Client: Which surface of bacterial 6-carboxy-5,6,7,8-tetrahydropterin synthase does this nanobody cover?

The target is: MRIYKEFKFDAAHRLTQVDEGHKCGNLHGHTFVLEVHLEGDVDPSRGWILDFNVLCDAVNPIMDQLDHSVLNDMEGIGNPTSENLSVWFWDKLKPQLPQLAQIVIKESPTSGCIYCGD

The starting binder is: QVQLQESGGGLVQPGGSLRLSCAASGSILDLDDLGWYRQPPGKQREWVATILRSGITFYADSVKGRFAISRDNAKNTVYLQMNDLKPEDTAVYYCNAYEDDEDSWGQGTQVTVSS

Modelled complex:
């Protein structure tokens, strides 16, 4: 059984290594959408995989850090691509949420990065 | 491609104010973000401020608290209110629009802060 929840944050970033000879990218901002997917067996006594409040308690402090920020200033993200951000989210959340199965990061409604911990 | 035209630059004394305007050739509602950049004399273009479609704003540290970006969607115009101007704010100011991984730029407007 898999469950998921969607989270949103507004942030800006510049990509630092876009092309040969490019000194730095322009700063651009998005409403980012994070999907956090958990996978596991339903607890027969409670009827859920995990209480959504436990999921929110793990993720919301991270959302508070990122919301209204310039991602280039955040420690550990590096070049703030969707790929690097997805890995960063996984590394922050997996210790708190052992059932974490998938991270999705979207910068637009039509495109995103899916990371499963490989 | 949206075409952008800046206006409102000029000569101002230190501590003064200016408001820059950027008129777009089309609707700004669907743009991912709008922003202002500046190029000081003999230096590279640097970021000043950005406003998202959602209305959230971001500022360079050097202008935070003195500059305010805003947008008027009905007039397809973005503004930069510049207060407490300093000689180091002297630059050509460029309007920027971003959509689908593409930047559009205006021609620039000169701002000179001189005593």
């Amino acid at each position: 059984m898999r469950i998921y929840k969607e989270f949103k944050f507004d942030a800006a970033h510049r990509l630092t290594q876009v092309d040969e000879g490019h000194k730095c990218g322009n700063l651009h901002g998005h409403t980012f959408v994070l999907e956090v997917h958990l996978e596991g067996d339903v607890d027969p006594s409670r009827g859920w995989i995990l209480d959504f409040n436990v999921l929110c308690d793990a993720v919301n402090p991270i959302m508070d850090q990122l919301d209204h920020s310039v991602l280039n200033d955040m420690e550990g993200i590096g070049n703030p691509t969707s790929e690097n951000l997805s890995v960063w989210f996984w590394d922050k959340l997996k210790p708190q949420l052992p059932q974490l199965a998938q991270i999705v990061i979207k910068e637009s409604p039509t495109s995103g990065c899916i990371y499963c911990g490989d | 491609q949206v075409q952008l035209q800046e206006s409102g630059g000029g000569l101002v004394q230190p501590g003064g104010s200016l408001r820059l305007s950027c008129a777009a050739s089309g609707s700004i509602l669907d743009l991912d973000d709008l922003g202002w950049y500046r190029q000081p004399p003999g230096k590279q273009r640097e970021w000043v401020a950005t406003i998202l479609r959602s209305g959230i704003t971001f500022y360079a540290d050097s202008v935070k608290g003195r500059f305010a970006i805003s947008r008027d969607n009905a007039k397809n115009t973005v503004y930069l209110q510049m207060n407490d101007l300093k000689p180091e704010d002297t630059a050509v100011y460029y309007c920027n629009a971003y959509e689908d991984d593409e930047d559009s730029w205006g021609q620039g407007t000169q701002v000179t802060v001189s005593s």

Consultant: It covers target strand residues Asp10 to Ala12, His28 and Gly29, plus loop residues Asn26, Leu27 and His68 to Val70. Numbering is sequential along each chain, without an antibody scheme. The structures are models, so every effect on binding is a prediction, not a measurement. Each mutant is built on and compared with the template, the best design so far.

Client: Binder Asp33, in CDR1, hydrogen-bonds to target His28 and the Gly29 backbone. Ile56, in CDR2, rests against target Asp10 and His68. Gain, loss or no change from Asp33Gly+Ile56Val?

Consultant: A predicted loss, so the template stays. The mutant has no reliable placement on the target. Glycine removes a hydrogen-bonding side chain and valine shortens a contact, and either could matter.

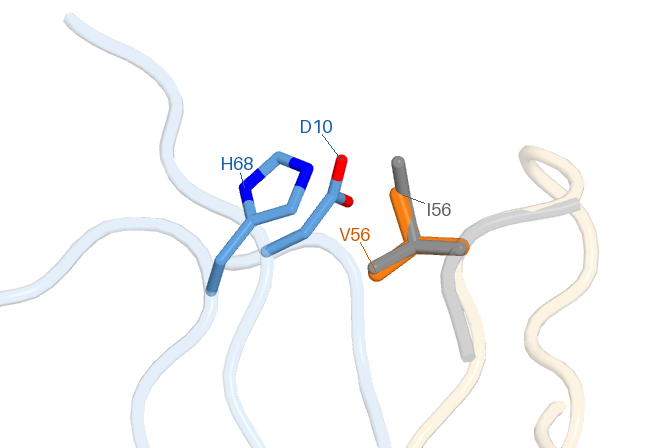
Ile56Val beside target Asp10 and His68, with the old side chain gray, the new one orange and target residues blue. Here and below, any dashes link polar atoms that lie close in one sampled model; the text follows the consensus of the predictions, so the two can differ.

Client: Binder Leu52, also in CDR2, touches target Gly29, and Ile56 meets Asp10 and His68. Does Leu52Met+Ile56Thr give better affinity than the template has?

Consultant: Yes, better predicted affinity, and both edits carry forward. Met52 reaches target Asp10 and His30 as well as Gly29. Thr56 keeps isoleucine's contacts and hydrogen-bonds to Asp10, as binder Ser54 now does too. Longer reach and hydroxyl partners for the carboxylate may both help.

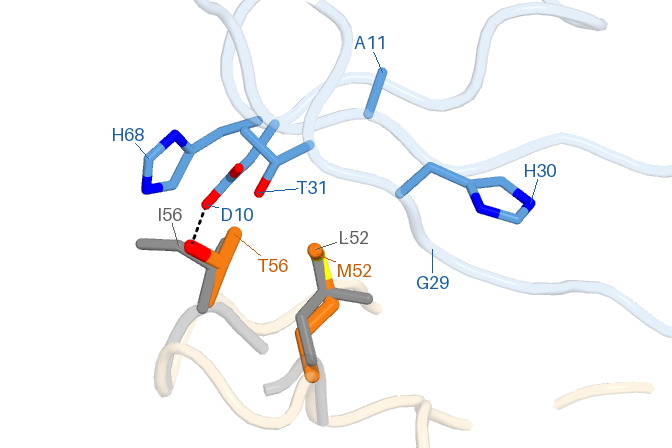
Leu52Met+Ile56Thr among target Asp10, Gly29, His30 and His68.

Client: Binder Leu31, in CDR1, has no steady target contact, while Asp33 bonds to His28 and Gly29. If we swap in Leu31Phe+Asp33Asn, does the binder hold on any differently?

Consultant: Yes, it is predicted to hold on better, and this becomes the template. Phe31 makes no steady contact either. Asn33 gives up the His28 hydrogen bond but lies against His28 and Gly29, still bonding to the latter's backbone. A neutral amide may be easier to bury than a carboxylate, though Phe31 could contribute indirectly.

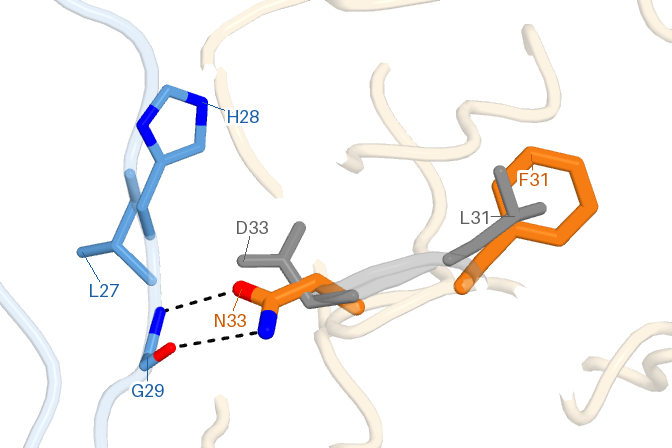
Leu31Phe+Asp33Asn with target Leu27, His28 and Gly29.

Client: Binder Asn33 bonds to Gly29 and Thr56 to Asp10. Phe58, in CDR2, sits against target Ala11, Ala12, His68 and Ser69, and Tyr98, in CDR3, against His28. Does Asn33Val+Thr56Ser+Phe58His+Tyr98Trp strengthen or weaken the complex?

Consultant: It weakens the modeled complex greatly, leaving no dependable pose, and is dropped. Valine's side chain cannot hydrogen-bond, and histidine is more polar than the ring it replaces, but no single edit can be blamed.

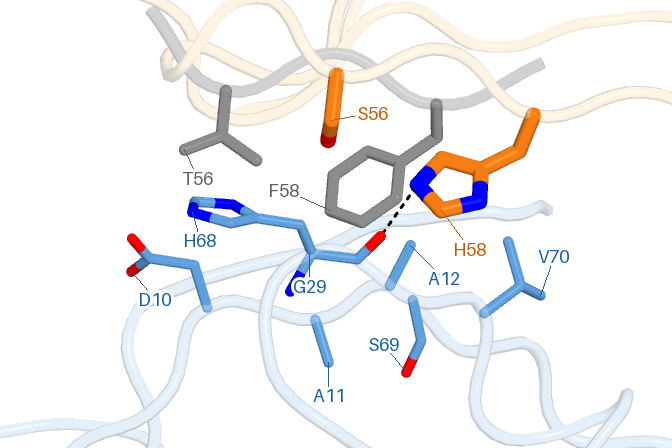
Phe58His+Thr56Ser near target Asp10, Ala11, Ala12, His68 and Ser69.

Client: Binder Asp103, in CDR3, hydrogen-bonds to target Asn26 and His28, close to Asn33's hold on Gly29. True or false: Asn33Thr+Asp103Gln would cost some binding.

Consultant: True, much of the predicted binding is lost, and we keep the template. The docking becomes uncertain. Threonine may fall short of the target backbone, while glutamine is longer than aspartate and uncharged.

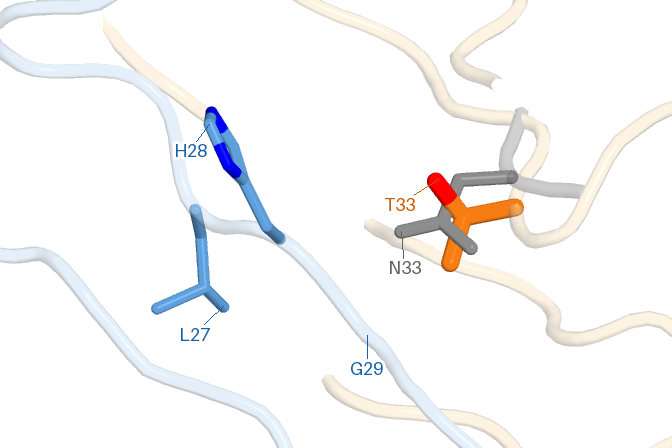
Asn33Thr beside target Leu27, His28 and Gly29.

Client: Binder Asn33, Tyr98 and Asp103 all contact target His28, and Met52 spans Asp10, Gly29 and His30. Gain, loss or no change from Asn33Leu+Met52His+Tyr98Ala+Asp103His?

Consultant: A large predicted loss, with no clear binding arrangement, so none is kept. Changing all of His28's partners together probably dismantles that part of the interface.

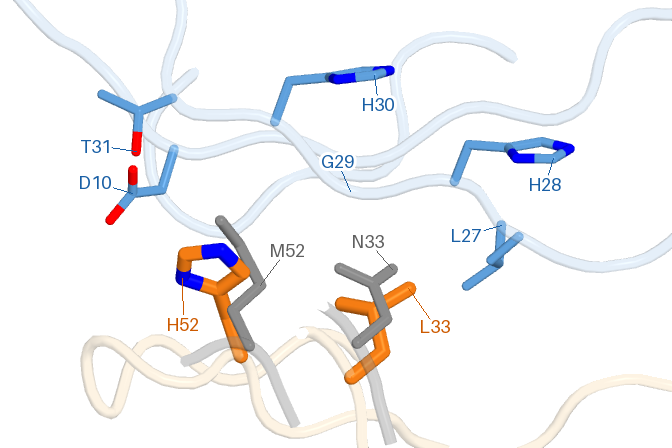
Asn33Leu+Met52His near target Asp10, His28, Gly29 and His30.

Client: Binder Met52 lies along target Gly29 and His30, and Phe58 covers Ala11 and Ala12. Does Met52Asn+Phe58Met improve on the template's affinity?

Consultant: No, predicted affinity is far poorer, and the template stands. The mutant finds no convincing position. Asparagine lacks methionine's reach, and methionine lacks a flat ring, so packing plausibly suffers at either site.

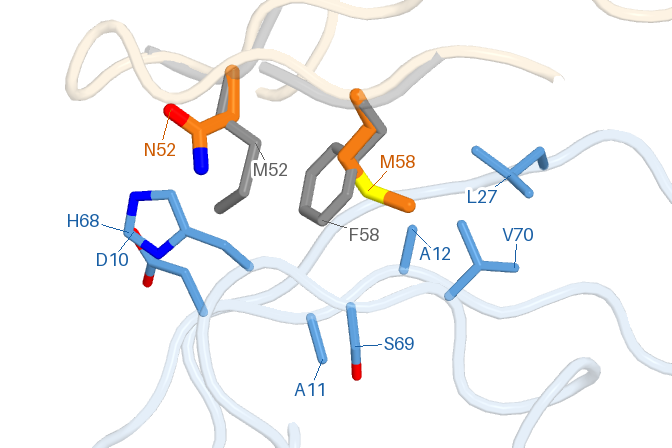
Met52Asn+Phe58Met, laid onto the earlier design's pose, near target Asp10, Ala11, Ala12 and His68.

Client: Binder Asn33 bonds to Gly29, Ser54 in CDR2 bonds to Asp10, Phe58 covers the target alanines and Tyr98 touches His28. With Asn33Thr+Ser54Tyr+Phe58Tyr+Tyr98Arg, does the hold change?

Consultant: Yes, it is expected to lose hold badly, so we discard it. No trustworthy pose emerges. Asn33Thr recurs in a poor mutant, but accompanied again, and even the conservative Phe58Tyr cannot be judged separately.

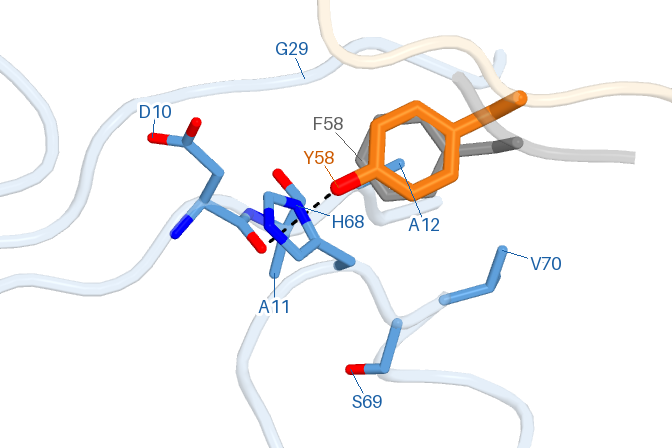
Phe58Tyr near target Ala11, Ala12, His68 and Ser69.

Client: Binder Tyr98 leans on target His28, and Asp103 bonds to both Asn26 and His28. Does Tyr98Glu+Asp103Glu strengthen or weaken the complex?

Consultant: It weakens it in the prediction, and the template remains. Glu98 touches target Lys23 and hydrogen-bonds to His28. However, Glu103 bonds only to Asn26, and binder Asn33 loses its His28 contact. The new polar bond apparently cannot replace the ring and the shorter acid's fit.

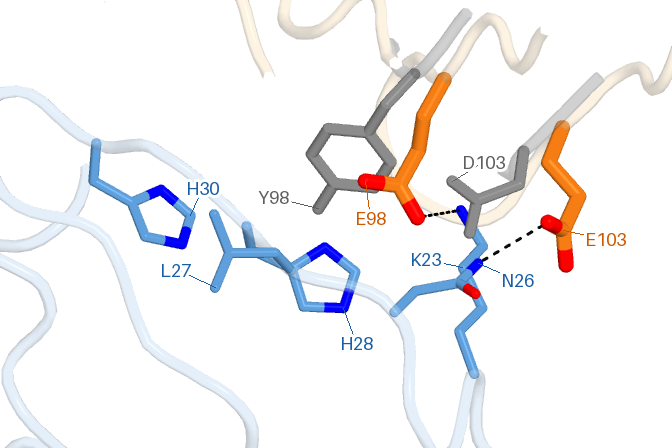
Tyr98Glu+Asp103Glu with target Lys23, Asn26 and His28.

Client: Binder Thr50, in CDR2, just grazes target Leu27. Asn33 bonds to Gly29, Ser54 bonds to Asp10, and Tyr98 meets His28. True or false: Asn33His+Thr50Gln+Ser54Pro+Tyr98Lys would cost binding.

Consultant: True, a heavy predicted cost, and nothing carries forward. Where it would sit is unresolved. Larger side chains at 33 and 50 might crowd the interface, and proline could distort CDR2.

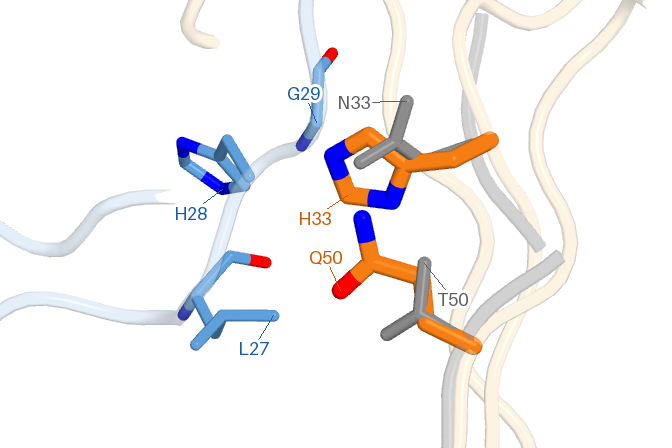
Asn33His+Thr50Gln, laid onto the earlier design's pose, beside target Leu27, His28 and Gly29.

Client: Return to binder Tyr98 against His28, and Asp103 bridging Asn26 and His28. Gain, loss or no change from Tyr98Asp+Asp103Glu?

Consultant: A predicted loss, leaving the template unchanged. Asp98 forms a salt bridge with target Lys23 and a hydrogen bond to His28, while Glu103 again misses His28. Both acidic mutants lose the ring and lengthen residue 103, so either could be responsible. A new salt bridge does not guarantee a gain.

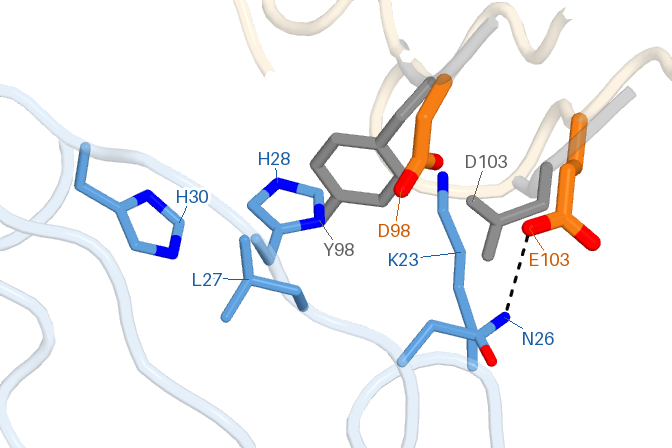
Tyr98Asp+Asp103Glu with target Lys23, Asn26 and His28.

Client: Binder Asn33 and Tyr98 flank target His28, Ser54 bonds to Asp10, and Phe58 covers the alanines. Does Asn33Arg+Ser54Trp+Phe58Ile+Tyr98Lys give better affinity?

Consultant: No, far poorer computed affinity, with no credible docking, so it is set aside. Arginine may be too large beside the target backbone, and isoleucine cannot offer a ring's face, but the causes are entangled.

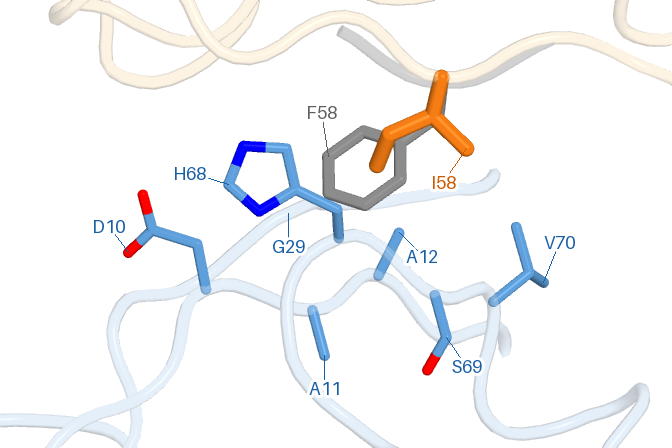
Phe58Ile, laid onto the earlier design's pose, near target Ala11, Ala12, His68 and Ser69.

Client: Binder Ile28, Leu29 and Leu34, in CDR1, lack steady target contacts, while Ser54 hydrogen-bonds to Asp10. Does swapping in Ile28Ser+Leu29Glu+Leu34Met+Ser54Lys change the hold?

Consultant: Yes, it is predicted to hold on better, and all four edits enter the template. Lys54 lies against target Asp10 and forms a salt bridge, and binder Asp103 adds close contact with His28. Charge pairing is the most visible explanation, although the CDR1 edits, still without steady contacts, might help shape their loop.

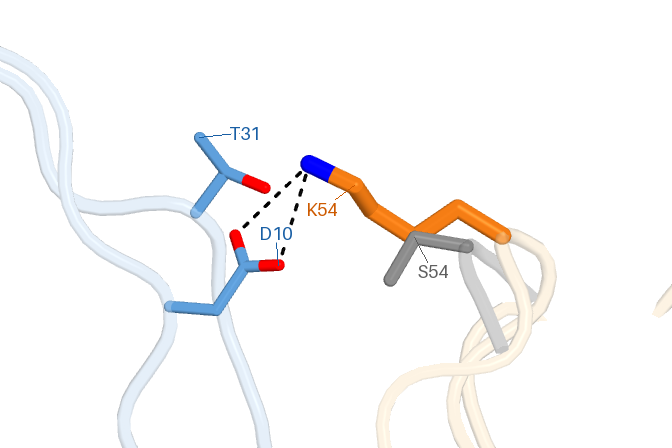
Ser54Lys beside target Asp10 and Thr31.

Client: Binder Asn33 now nestles against target Gly29 and bonds to its backbone, and Thr50 skims Leu27. Does Asn33Asp+Thr50Ala strengthen or weaken the complex?

Consultant: It weakens the predicted complex, so we retain the template. Asp33 keeps the backbone bond but not the snug contact, and binder Asp103 sits less closely against His28. Ala50 still only brushes Leu27. This fits the earlier hint that 33 prefers an amide, though neither comparison isolates it.

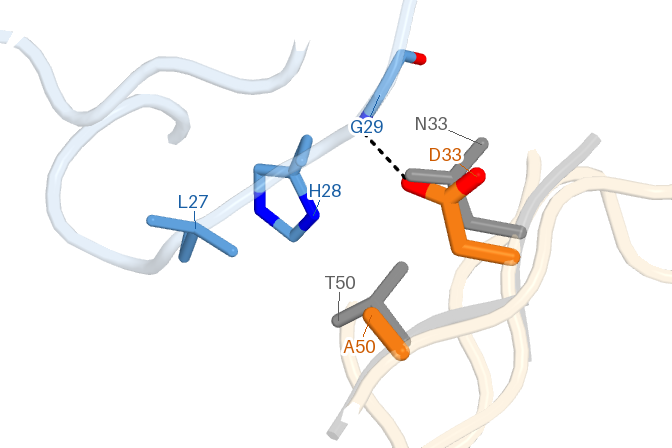
Asn33Asp+Thr50Ala beside target Leu27, His28 and Gly29.

Client: Binder Phe58 contacts target Ala11, Ala12, His68 and Ser69, and Asp103 bonds to Asn26 and His28. True or false: Phe58Trp+Asp103Lys would cost binding.

Consultant: True, predicted binding falls sharply, and both edits are dropped. Trp58 reaches further, to target Asp10, Leu27 and Gly29, and bonds to the His68 and Ser69 backbone. But the pose shifts, Lys103 merely touches Asn26, and binder Asn33 loses its close fit to Gly29. The bigger ring may displace the binder, or losing the acid's hydrogen bonds may outweigh the added contacts.

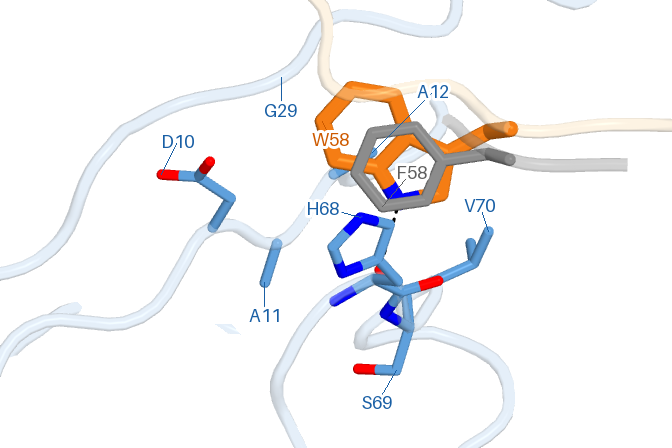
Phe58Trp among target Asp10, Ala11, Ala12, Gly29, His68 and Ser69.

Client: Again, binder Asn33 bonds to Gly29 and Phe58 covers the target alanines. Gain, loss or no change from Asn33Thr+Phe58Arg?

Consultant: A large predicted loss, without a settled pose, so the template stays. Arginine would put charge on a largely nonpolar patch, and threonine may again miss the backbone bond.

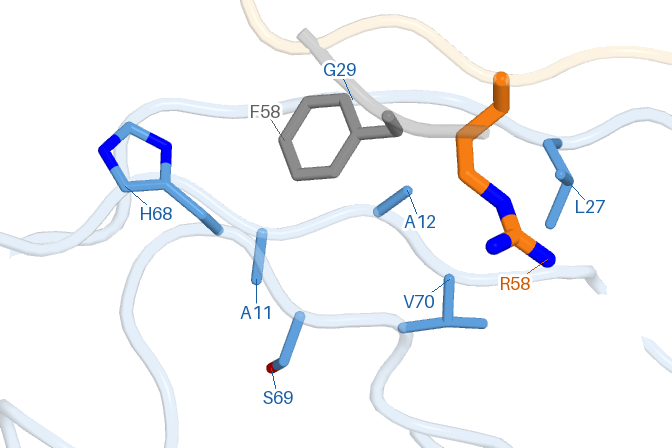
Phe58Arg near target Ala11, Ala12, His68 and Ser69.

Client: Which design is best overall?

Consultant: The one carrying Ile28Ser+Leu29Glu+Leu31Phe+Asp33Asn+Leu34Met+Leu52Met+Ser54Lys+Ile56Thr. It is predicted to bind far better than the start, with moderate confidence in its interface.

Its sequence is: QVQLQESGGGLVQPGGSLRLSCAASGSSEDFDNMGWYRQPPGKQREWVATIMRKGTTFYADSVKGRFAISRDNAKNTVYLQMNDLKPEDTAVYYCNAYEDDEDSWGQGTQVTVSS

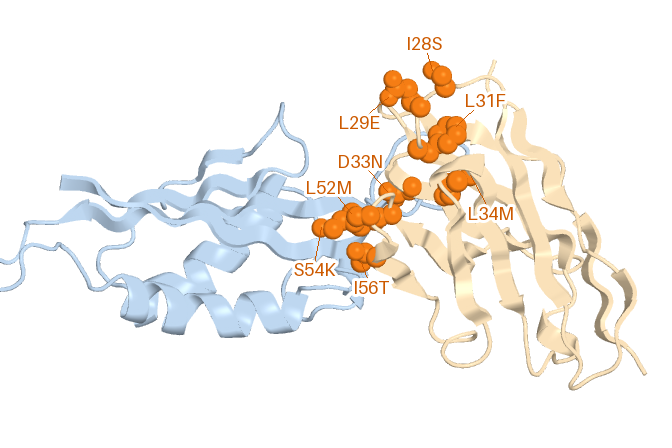
The whole final complex, with the target pale blue, the binder pale orange and side chains that differ from the start as orange spheres.

Client: So what does this target want from a binder?

Consultant: The predictions favor partners for target Asp10: a positive Lys54 and a hydroxyl-bearing Thr56, with flexible Met52 reaching along Gly29 and His30. They favor a compact neutral amide at binder 33 for the Gly29 backbone, phenylalanine at 58 over the target alanines, an aromatic Tyr98 against His28, and a short acid at 103 bridging Asn26 and His28. The binder's framework residues Tyr37, Trp47 and Trp105, never edited, complete the contact around target Asn26, Leu27 and Val70.

They disfavor replacing Asn33, Phe58 or Asp103, or trading Tyr98 for an acid to reach target Lys23, especially where new contacts come at the expense of those around His28 and Gly29. Every mutant combines edits, so each single-position preference remains an inference.